# Side-chain swaps in a minibinder against a DUF3617 family protein

The target was a DUF3617 family protein from Pseudomonadota, or possibly one domain of it.

Target sequence: MLKFLVAVGLGLSALAATDACAEEPPVRKAGRWQLTSVSESIGMKTFETCITEADSVVGGKQCHVASIKRLADETYVDVVCTSDGGTEKLSTVYTGDFTTWYRAMSKITFDPPQDGVPHMGVTVDGKYLGPECRSASATDGQ

Starting binder sequence: GQNRFFAELIARILLMLRLNPSAPKSVMNQAMQLMRSIKISPSQFKRLYRRLMRRLKRLAKNSKNSRRYSKFIRMFKRYARRYLRDRKRKSR

Co-folded model of the target and the binder:
């Protein structure tokens, strides 16, 4: 009876919500990255970009992490974004070390459906190119 | 069909911007390359542009990233004007 005793569990239930608060979605190492992305109807494209510590895989303030779960070498992150136009849920499976490479396999669900499209998939493969973003800027500027 | 391609393209552009707001020039370059890989008419581009702009303005409306989104919006407007001008000489 102690395990559900009123005396112990009553107002001090330490919820497992600490997992959701603990943490942190994967953090891409700051620097220059080569990103290759693909979705079902629009094929593979490769880009270079500069990622900083301010760039989060969660996105803006309208977004929050609903859950994070690690299983083997995979990290499952659910992000929910809310706006006056509806709700988007991003369910992503992350793999990689985020210092040399990573993969993000995402399913985006739109509620209500966006222009008749209820969901879509996007996969991004990242390859770290180095700490200097000057090359990416010069390439983009050309 | 075409609605699916456009919805997918818009979602990819918005996602790139949300996940890399510190580099709006790079995201704009990514968006340009993505759009160049898809063959669409000027009228289809105008439709895409209106839908994307509506979504971008919502993102910028009440956001700490409003300045970065506004910068992207300005760059995309400039790109759209050049795109339509260039396609006017090649339209069939």
């Amino acid at each position: 009876m102690l395990k559900f005793l009123v005396a112990v569990g009553l107002g001090l239930s330490a919820l497992a919500a600490t997992d959701a608060c603990a943490e942190e979605p994967p953090v891409r190492k700051a620097g220059r990255w080569q990103l290759t992305s693909v979705s079902e109807s629009i094929g593979m494209k490769t880009f270079e970009t500069c990622i900083t510590e301010a760039d989060s895989v969660v996105g803006g303030k309208q977004c929050h992490v609903a859950s994070i779960k690690r299983l083997a070498d995979e990290t499952y992150v659910d992000v929910v974004c809310t706006s006056d136009g509806g709700t988007e849920k991003l369910s992503t499976v992350y793999t990689g070390d985020f210092t040399t490479w990573y993969r993000a396999m995402s399913k985006i669900t739109f509620d209500p459906p966006q222009d008749g499209v209820p969901h879509m998939g996007v996969t991004v493969d990242g390859k770290y190119l180095g700490p200097e973003c000057r090359s990416a800027s010069a390439t983009d500027g050309q | 069909g075409q609605n699916r391609f456009f919805a997918e393209l818009i979602a990819r552009i918005l996602l790139m911007l949300r996940l890399n707001p510190s580099a709006p020039k790079s995201v704009m370059n990514q968006a340009m390359q993505l759009m160049r890989s898809i063959k669409i008419s000027p009228s289809q581009f105008k439709r895409l542009y209106r839908r994307l702009m509506r979504r971008l303005k919502r993102l910028a409306k009440n956001s700490k990233n409003s300045r970065r989104y506004s910068k992207f919006i300005r760059m995309f407007k400039r790109y759209a004007r050049r795109y339509l001008r260039d396609r006017k000489r090649k339209s069939r």

All structures and binding changes described here were computed by a predictive model, not measured.

## Helix 1 and the adjoining loop

Once A7Q/R18K/R55V was introduced, the binder was predicted to grip the target far more loosely than the starting design, which served as the first template. Binder Ala7 had rested against target Val117, and binder Arg18 and Arg55 had both formed salt bridges with target Glu88. The variant could not be placed reliably, so no single swap could be blamed.

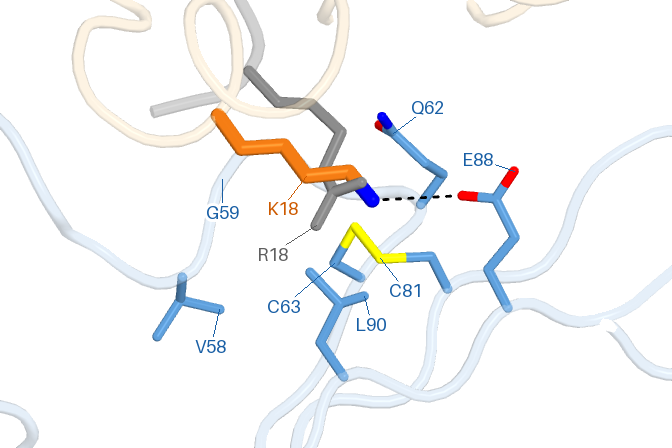
R18K near target Cys81 and Glu88, with the old side chain in gray, the new one in orange and target residues in blue. In every panel, a dashed line is a polar contact in that particular model; the text follows the consensus of the predictions, so the two can differ.

E8N/L19F/Q30R was tried next, and modelled binding dropped sharply. Binder Glu8 had hydrogen-bonded to target Ser39, Ser41 and the backbone of Ile42, while binder Leu19 and Gln30 lay against target Val57 and Phe47, respectively. The shorter, neutral asparagine may have been unable to sustain the glutamate's network, but without a dependable pose this remained conjecture.

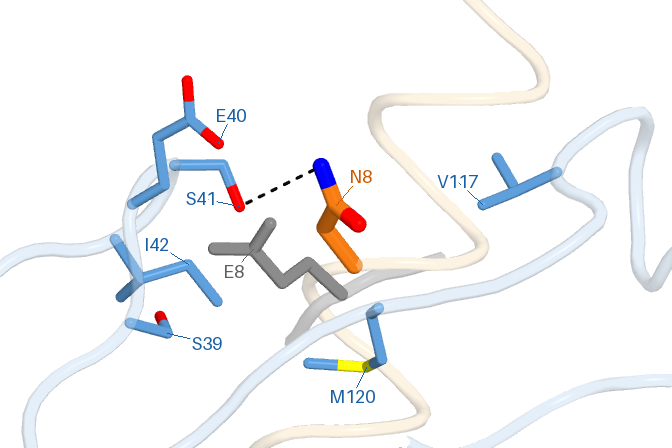
E8N beside target Ser39, Glu40, Ser41 and Ile42.

The S26A/L34I variant was judged worse than the template in predicted binding. In helix 2, Ala26 gave up the serine's hydrogen bonds to target Thr49 and the Glu48 backbone, and leaned on Phe47 instead. Binder Ile34 kept the contact with target Lys45 and added Ile42. Elsewhere, binder Arg18 and Asn20 lost polar contacts. These mixed changes did not identify a cause.

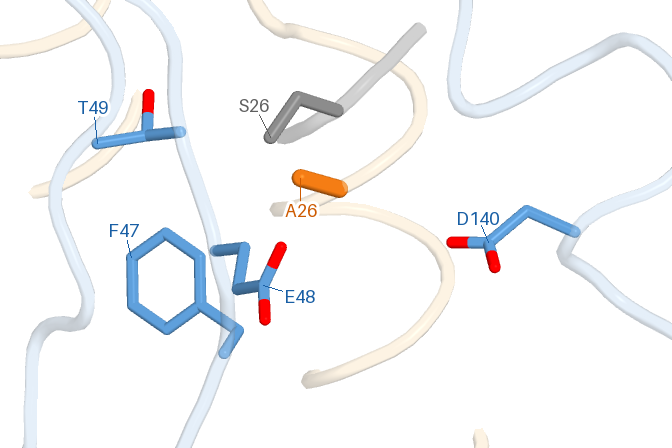
S26A beside target Phe47, Glu48 and Thr49.

R4S/S22N was expected to lower affinity greatly. Binder position 4 only grazed the target before and after. In the loop, binder Ser22 had hydrogen-bonded to target Thr52 and Asp55, also engaging the latter through its backbone, whereas Asn22 kept only a side-chain bond to Asp55. A small hydroxyl group may suit this polar spot better than an amide, although the swap was not tested alone.

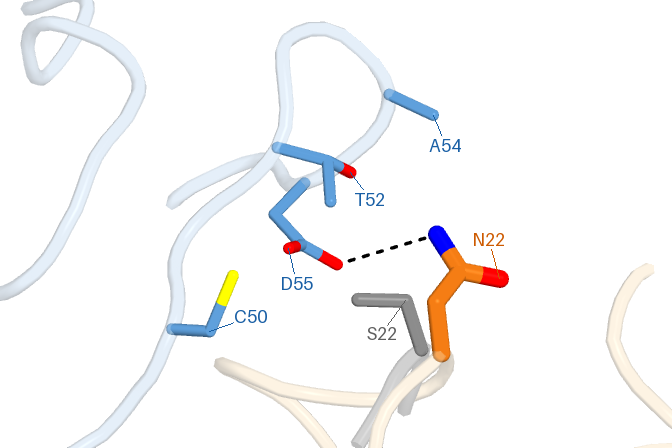
S22N beside target Thr52 and Asp55.

## Helix 2 and the target strand around Phe47

With P21A/S26A/Q30F in place, predicted binding was stronger than for the template. Binder Ala21 gained a backbone hydrogen bond to target Asp55; unlike proline, alanine has an amide hydrogen to donate. Binder Ala26 settled against target Phe47 and Thr49, and binder Phe30 covered both Phe47 and Lys45, where glutamine had met only Phe47. Nonpolar packing on this strand plausibly helped, but S26A had also appeared in a poorer variant, and no swap could be credited individually. All three were carried forward in the new template.

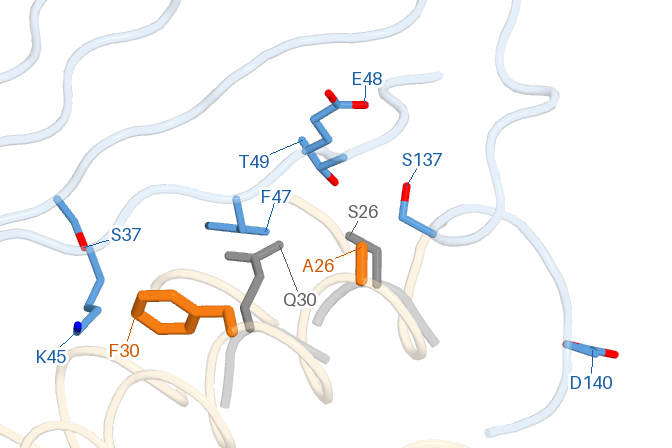
S26A and Q30F beside target Lys45, Phe47 and Thr49.

The K25R/A26G/R55D variant seemingly matched the template in predicted affinity and was not retained. Binder Arg25 lost the lysine's contact with target Thr139, and binder Gly26, lacking a methyl group, merely brushed Phe47. In helix 3, Asp55 gave up the arginine's links to target Glu88 and Gln114. Tolerance of this charge reversal suggested that the binder's Arg55 salt bridge was dispensable.

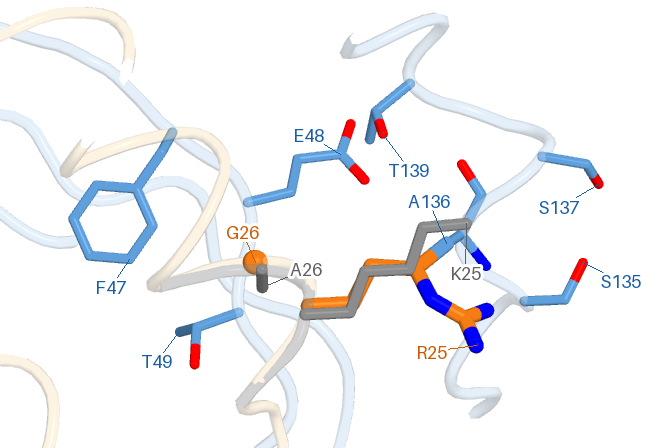
A26G and K25R near target Phe47, Thr49 and Thr139.

## The surface around target Ile42

Once R12L/K25R was made, the binder was predicted to hold the target about as tightly as before, and the template stood. Binder Arg12, in helix 1, had hydrogen-bonded to target Ser37 and Ser39 and to the backbone at Ser37, Ile42 and Gly43. Leucine replaced this network with packing against Ile42, while binder Arg25 shifted to target Asp140. Burying a nonpolar side chain may have offset the lost bonds.

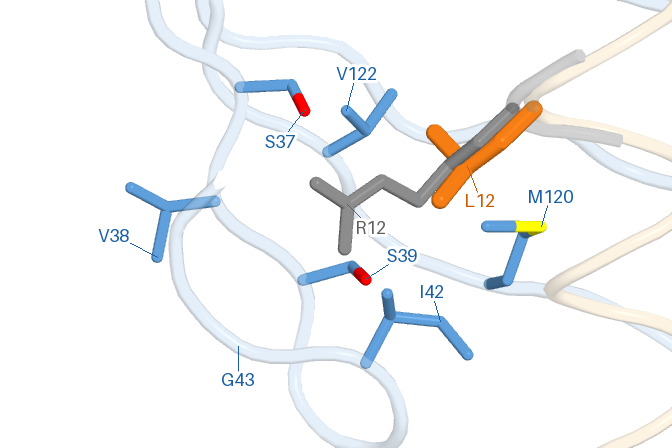
R12L beside target Ser37, Ser39, Ile42 and Gly43.

When R12L/L34I/I38G was tried, modelled binding held steady, and nothing was carried forward. This time binder Leu12 nestled against target Ile42, Met120 and Val122, a hydrophobic cluster well suited to leucine. Binder Ile34 met target Ile42 and Lys45 just as leucine had, and binder position 38 made no lasting contact with either residue type.

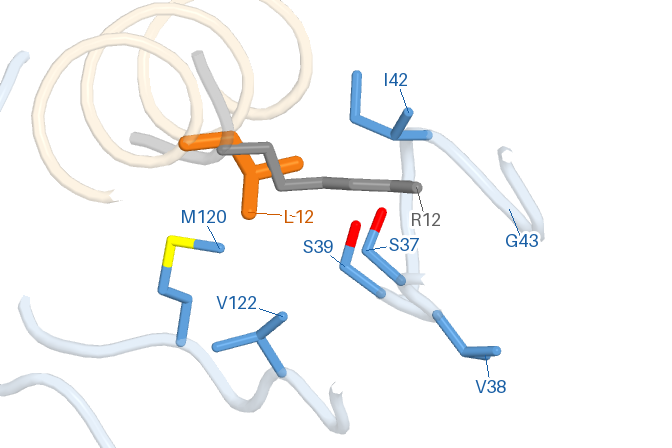
R12L near target Ile42, Met120 and Val122.

The L34P/R55Y variant was judged far worse than the template in computed binding. Binder Pro34 kept target Ile42 but lost Lys45, and binder Tyr55 no longer reached target Glu88 or Gln114. Since aspartate had been tolerated at binder position 55, proline was the likelier culprit. It cannot donate a helical backbone hydrogen bond and may have distorted helix 2.

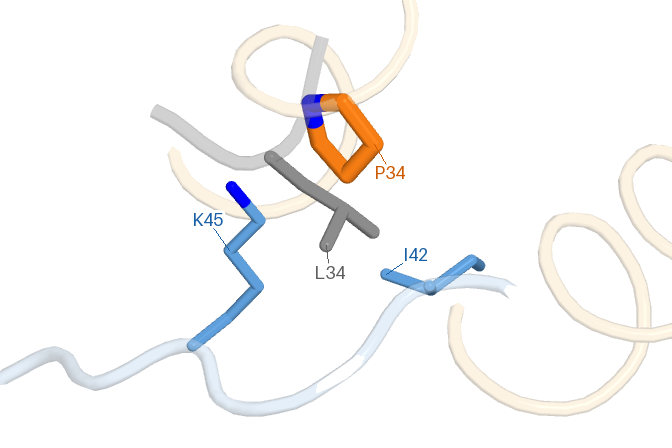
L34P beside target Ile42 and Lys45.

## Along helix 1 and its flanking contacts

A7V/L19Q was expected to raise affinity over the template. Binder Val7 reached target Phe110 and Gln114 as well as Val117, apparently filling a largely nonpolar site more completely than alanine. Binder Gln19 preserved the backbone bond to target Arg28 and the packing on Val57, while its amide added a hydrogen bond to the Val57 backbone. The gain came even though binder Arg18 lost its salt bridge to target Glu88. The two swaps were never separated, and both entered the template.

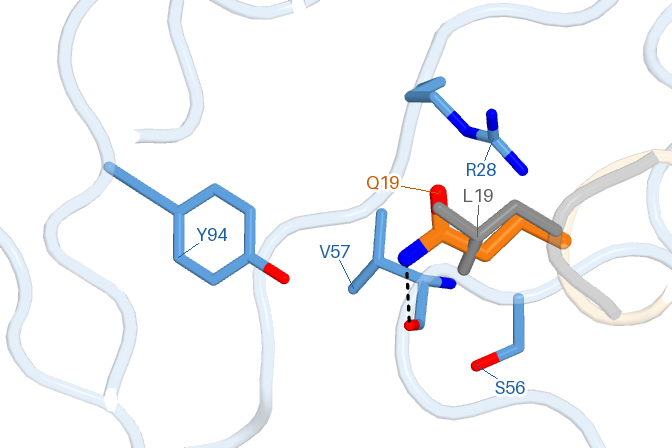
L19Q beside target Arg28 and Val57.

With L9V/A11S in place, predicted binding was about the same, so the template was kept. The shorter binder Val9 drew back from target Ile42, while binder Ser11 lay against Met120 as alanine had. Close packing at binder position 9 therefore seemed inessential, and position 11 accepted a small polar residue.

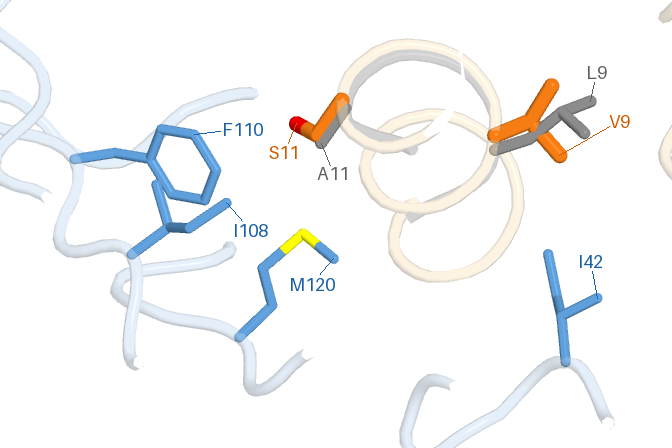
A11S and L9V near target Ile42, Phe110 and Met120.

The N3R/A23S/K61R variant appeared equal to the template in computed affinity and was set aside. Binder Arg3 stayed against target Asp115 but lost the asparagine's hydrogen bond to its backbone. Binder Ser23 added hydrogen bonds to target Thr49 and the Cys50 backbone, which alanine had only skimmed. Binder position 61 remained without a stable partner.

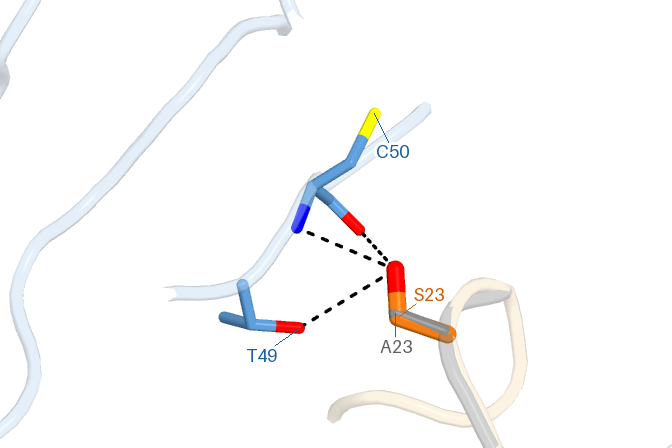
A23S beside target Thr49 and Cys50.

Once R4Q/R12L/N29R was introduced, the predicted grip was about as tight as that of the template, which remained in use. Binder Gln4 gave up the arginine's salt bridge to target Glu40 and its hydrogen bond to the His119 backbone. Binder Leu12 again met target Ile42, Met120 and Val122, and binder position 29 stayed peripheral. The Glu40 salt bridge thus appeared optional.

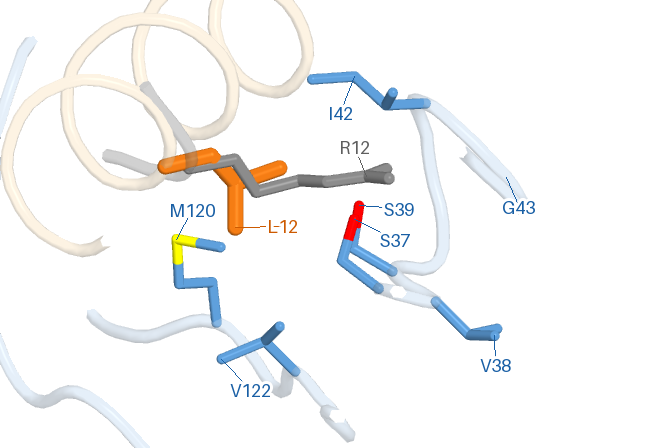
R12L among target Ser39, Ile42, Met120 and Val122.

R12L/Q33D was then tried; modelled binding held level, and the template was unchanged. Binder Leu12 occupied the same hydrophobic cluster, and binder Asp33 formed a salt bridge with target Lys45, which glutamine had scarcely reached. The new pair may have earned little because charged groups must shed water to meet, or because binder Leu9 and Leu34 both lost contact with target Ile42.

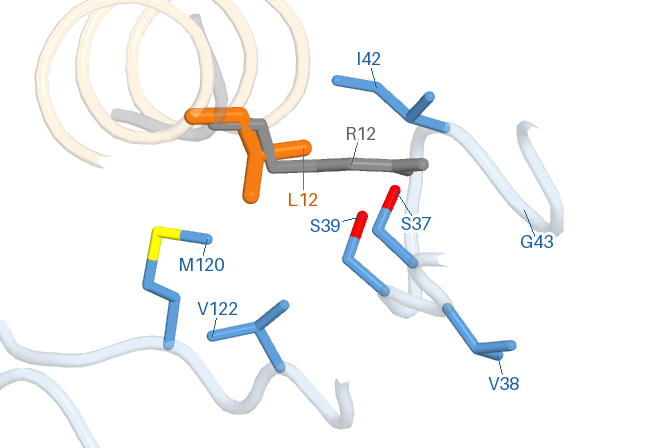
R12L near target Ser37, Ile42, Met120 and Val122.

## The amino-terminal helix and nearby loops

The N3R/A23S variant was judged equivalent to the template in predicted binding and was not adopted. Binder Arg3 again rested on target Asp115 without the original hydrogen bond, and binder Ser23 again bonded to target Thr49 and Cys50. The result matched the earlier variant that also carried K61R, suggesting that this third swap had mattered little.

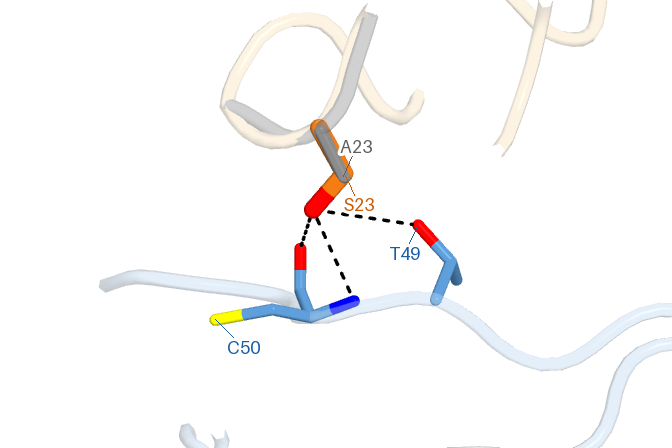
A23S near target Thr49 and Cys50.

N3R/R4Q was expected to leave affinity intact, and the template stood. Binder Arg3 lay against target Asp115 without forming a salt bridge. Binder Gln4 exchanged the ionic link to target Glu40 for a hydrogen bond and lost contact with Val117 and His119. This end of helix 1 seemed accommodating of different polar side chains.

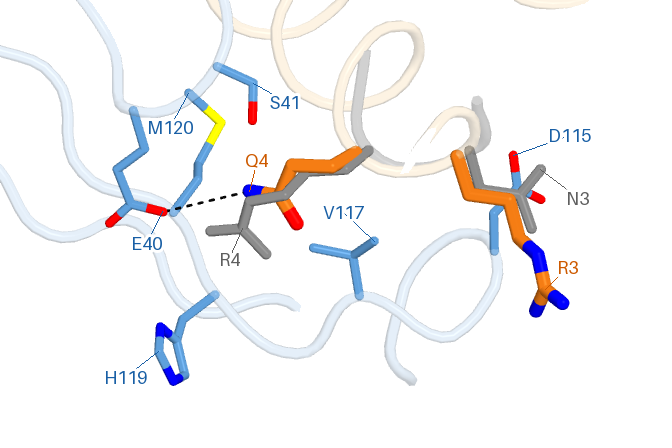
R4Q and N3R near target Glu40, Asp115, Val117 and His119.

With N3R/K25E in place, computed binding was about the same as for the template, and neither swap was kept. Here binder Arg3 preserved both the packing on target Asp115 and the bond to its backbone. Binder Glu25 lost the contact with target Thr139. Having accepted either charge, position 25 probably contributed little.

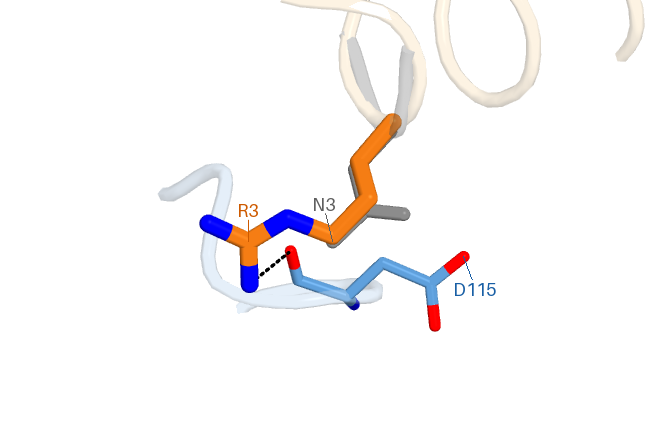
N3R beside target Asp115.

The R12Y/R18K/N62G variant appeared lower in predicted affinity than the template and was discarded. Binder Tyr12 kept hydrogen bonds to target Ser37 but lost those to Ser39, Ile42 and Gly43. Binder Lys18 lost the arginine's bond to the target Gly59 backbone, while position 62 remained marginal. Binder Asn3, Phe5 and Glu8 also shed contacts. Because leucine had been tolerated at position 12, missing hydrogen bonds there were an insufficient explanation. The bulky ring may have nudged helix 1, or R18K, now present in two poorer variants, may have been responsible.

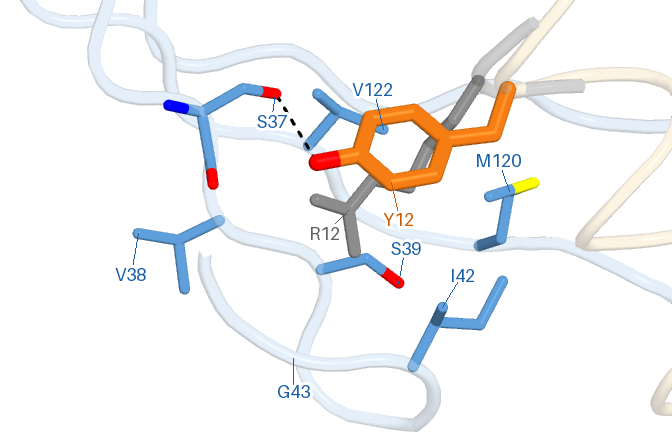
R12Y beside target Ser37, Ser39, Ile42 and Val122.

## The interface as a whole

The best design carried A7V/L19Q/P21A/S26A/Q30F. It was predicted to bind better than the starting design, through a confidently modelled interface.

Final binder sequence: GQNRFFVELIARILLMLRQNASAPKAVMNFAMQLMRSIKISPSQFKRLYRRLMRRLKRLAKNSKNSRRYSKFIRMFKRYARRYLRDRKRKSR

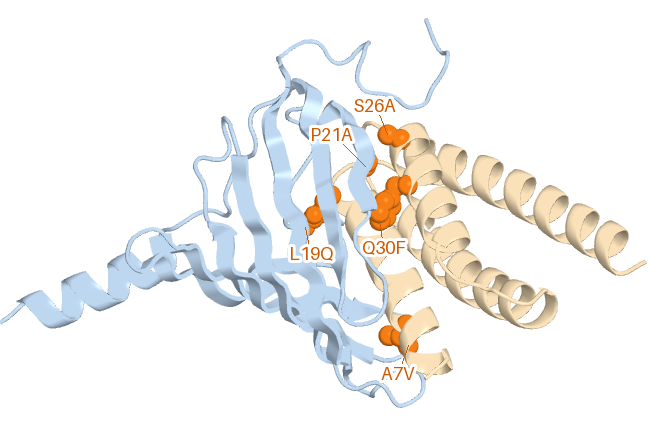
The final complex, with the target in pale blue, the binder in pale orange and side chains differing from the start as orange spheres.

The predictions favored a binder that covered two largely nonpolar target surfaces. In helix 1, valine at position 7 met target Phe110 and Val117, a small residue at 11 met Met120, and Leu15 and Met16 met Val122 and Val124. In helix 2, alanine at 26 and phenylalanine at 30 lay over target Phe47, with leucine or isoleucine at 34 beside Ile42 and Lys45.

The favored polar anchors were binder Glu8 at target Ser39 and Ser41, Arg18 at the Gly59 backbone, Gln19 at the Val57 backbone, and Ala21 and Ser22 at Asp55. Position 12 accepted either a hydrogen-bonding arginine or a packing leucine. Swaps at peripheral positions 3, 4, 23, 25 and 33 brought no predicted gain.

The predictions argued against proline within helix 2 and, more tentatively, against asparagine at 8 or 22, lysine at 18, tyrosine at 12, phenylalanine at 19 and arginine at 30. Every swap was tested alongside others, so these preferences remained inferences.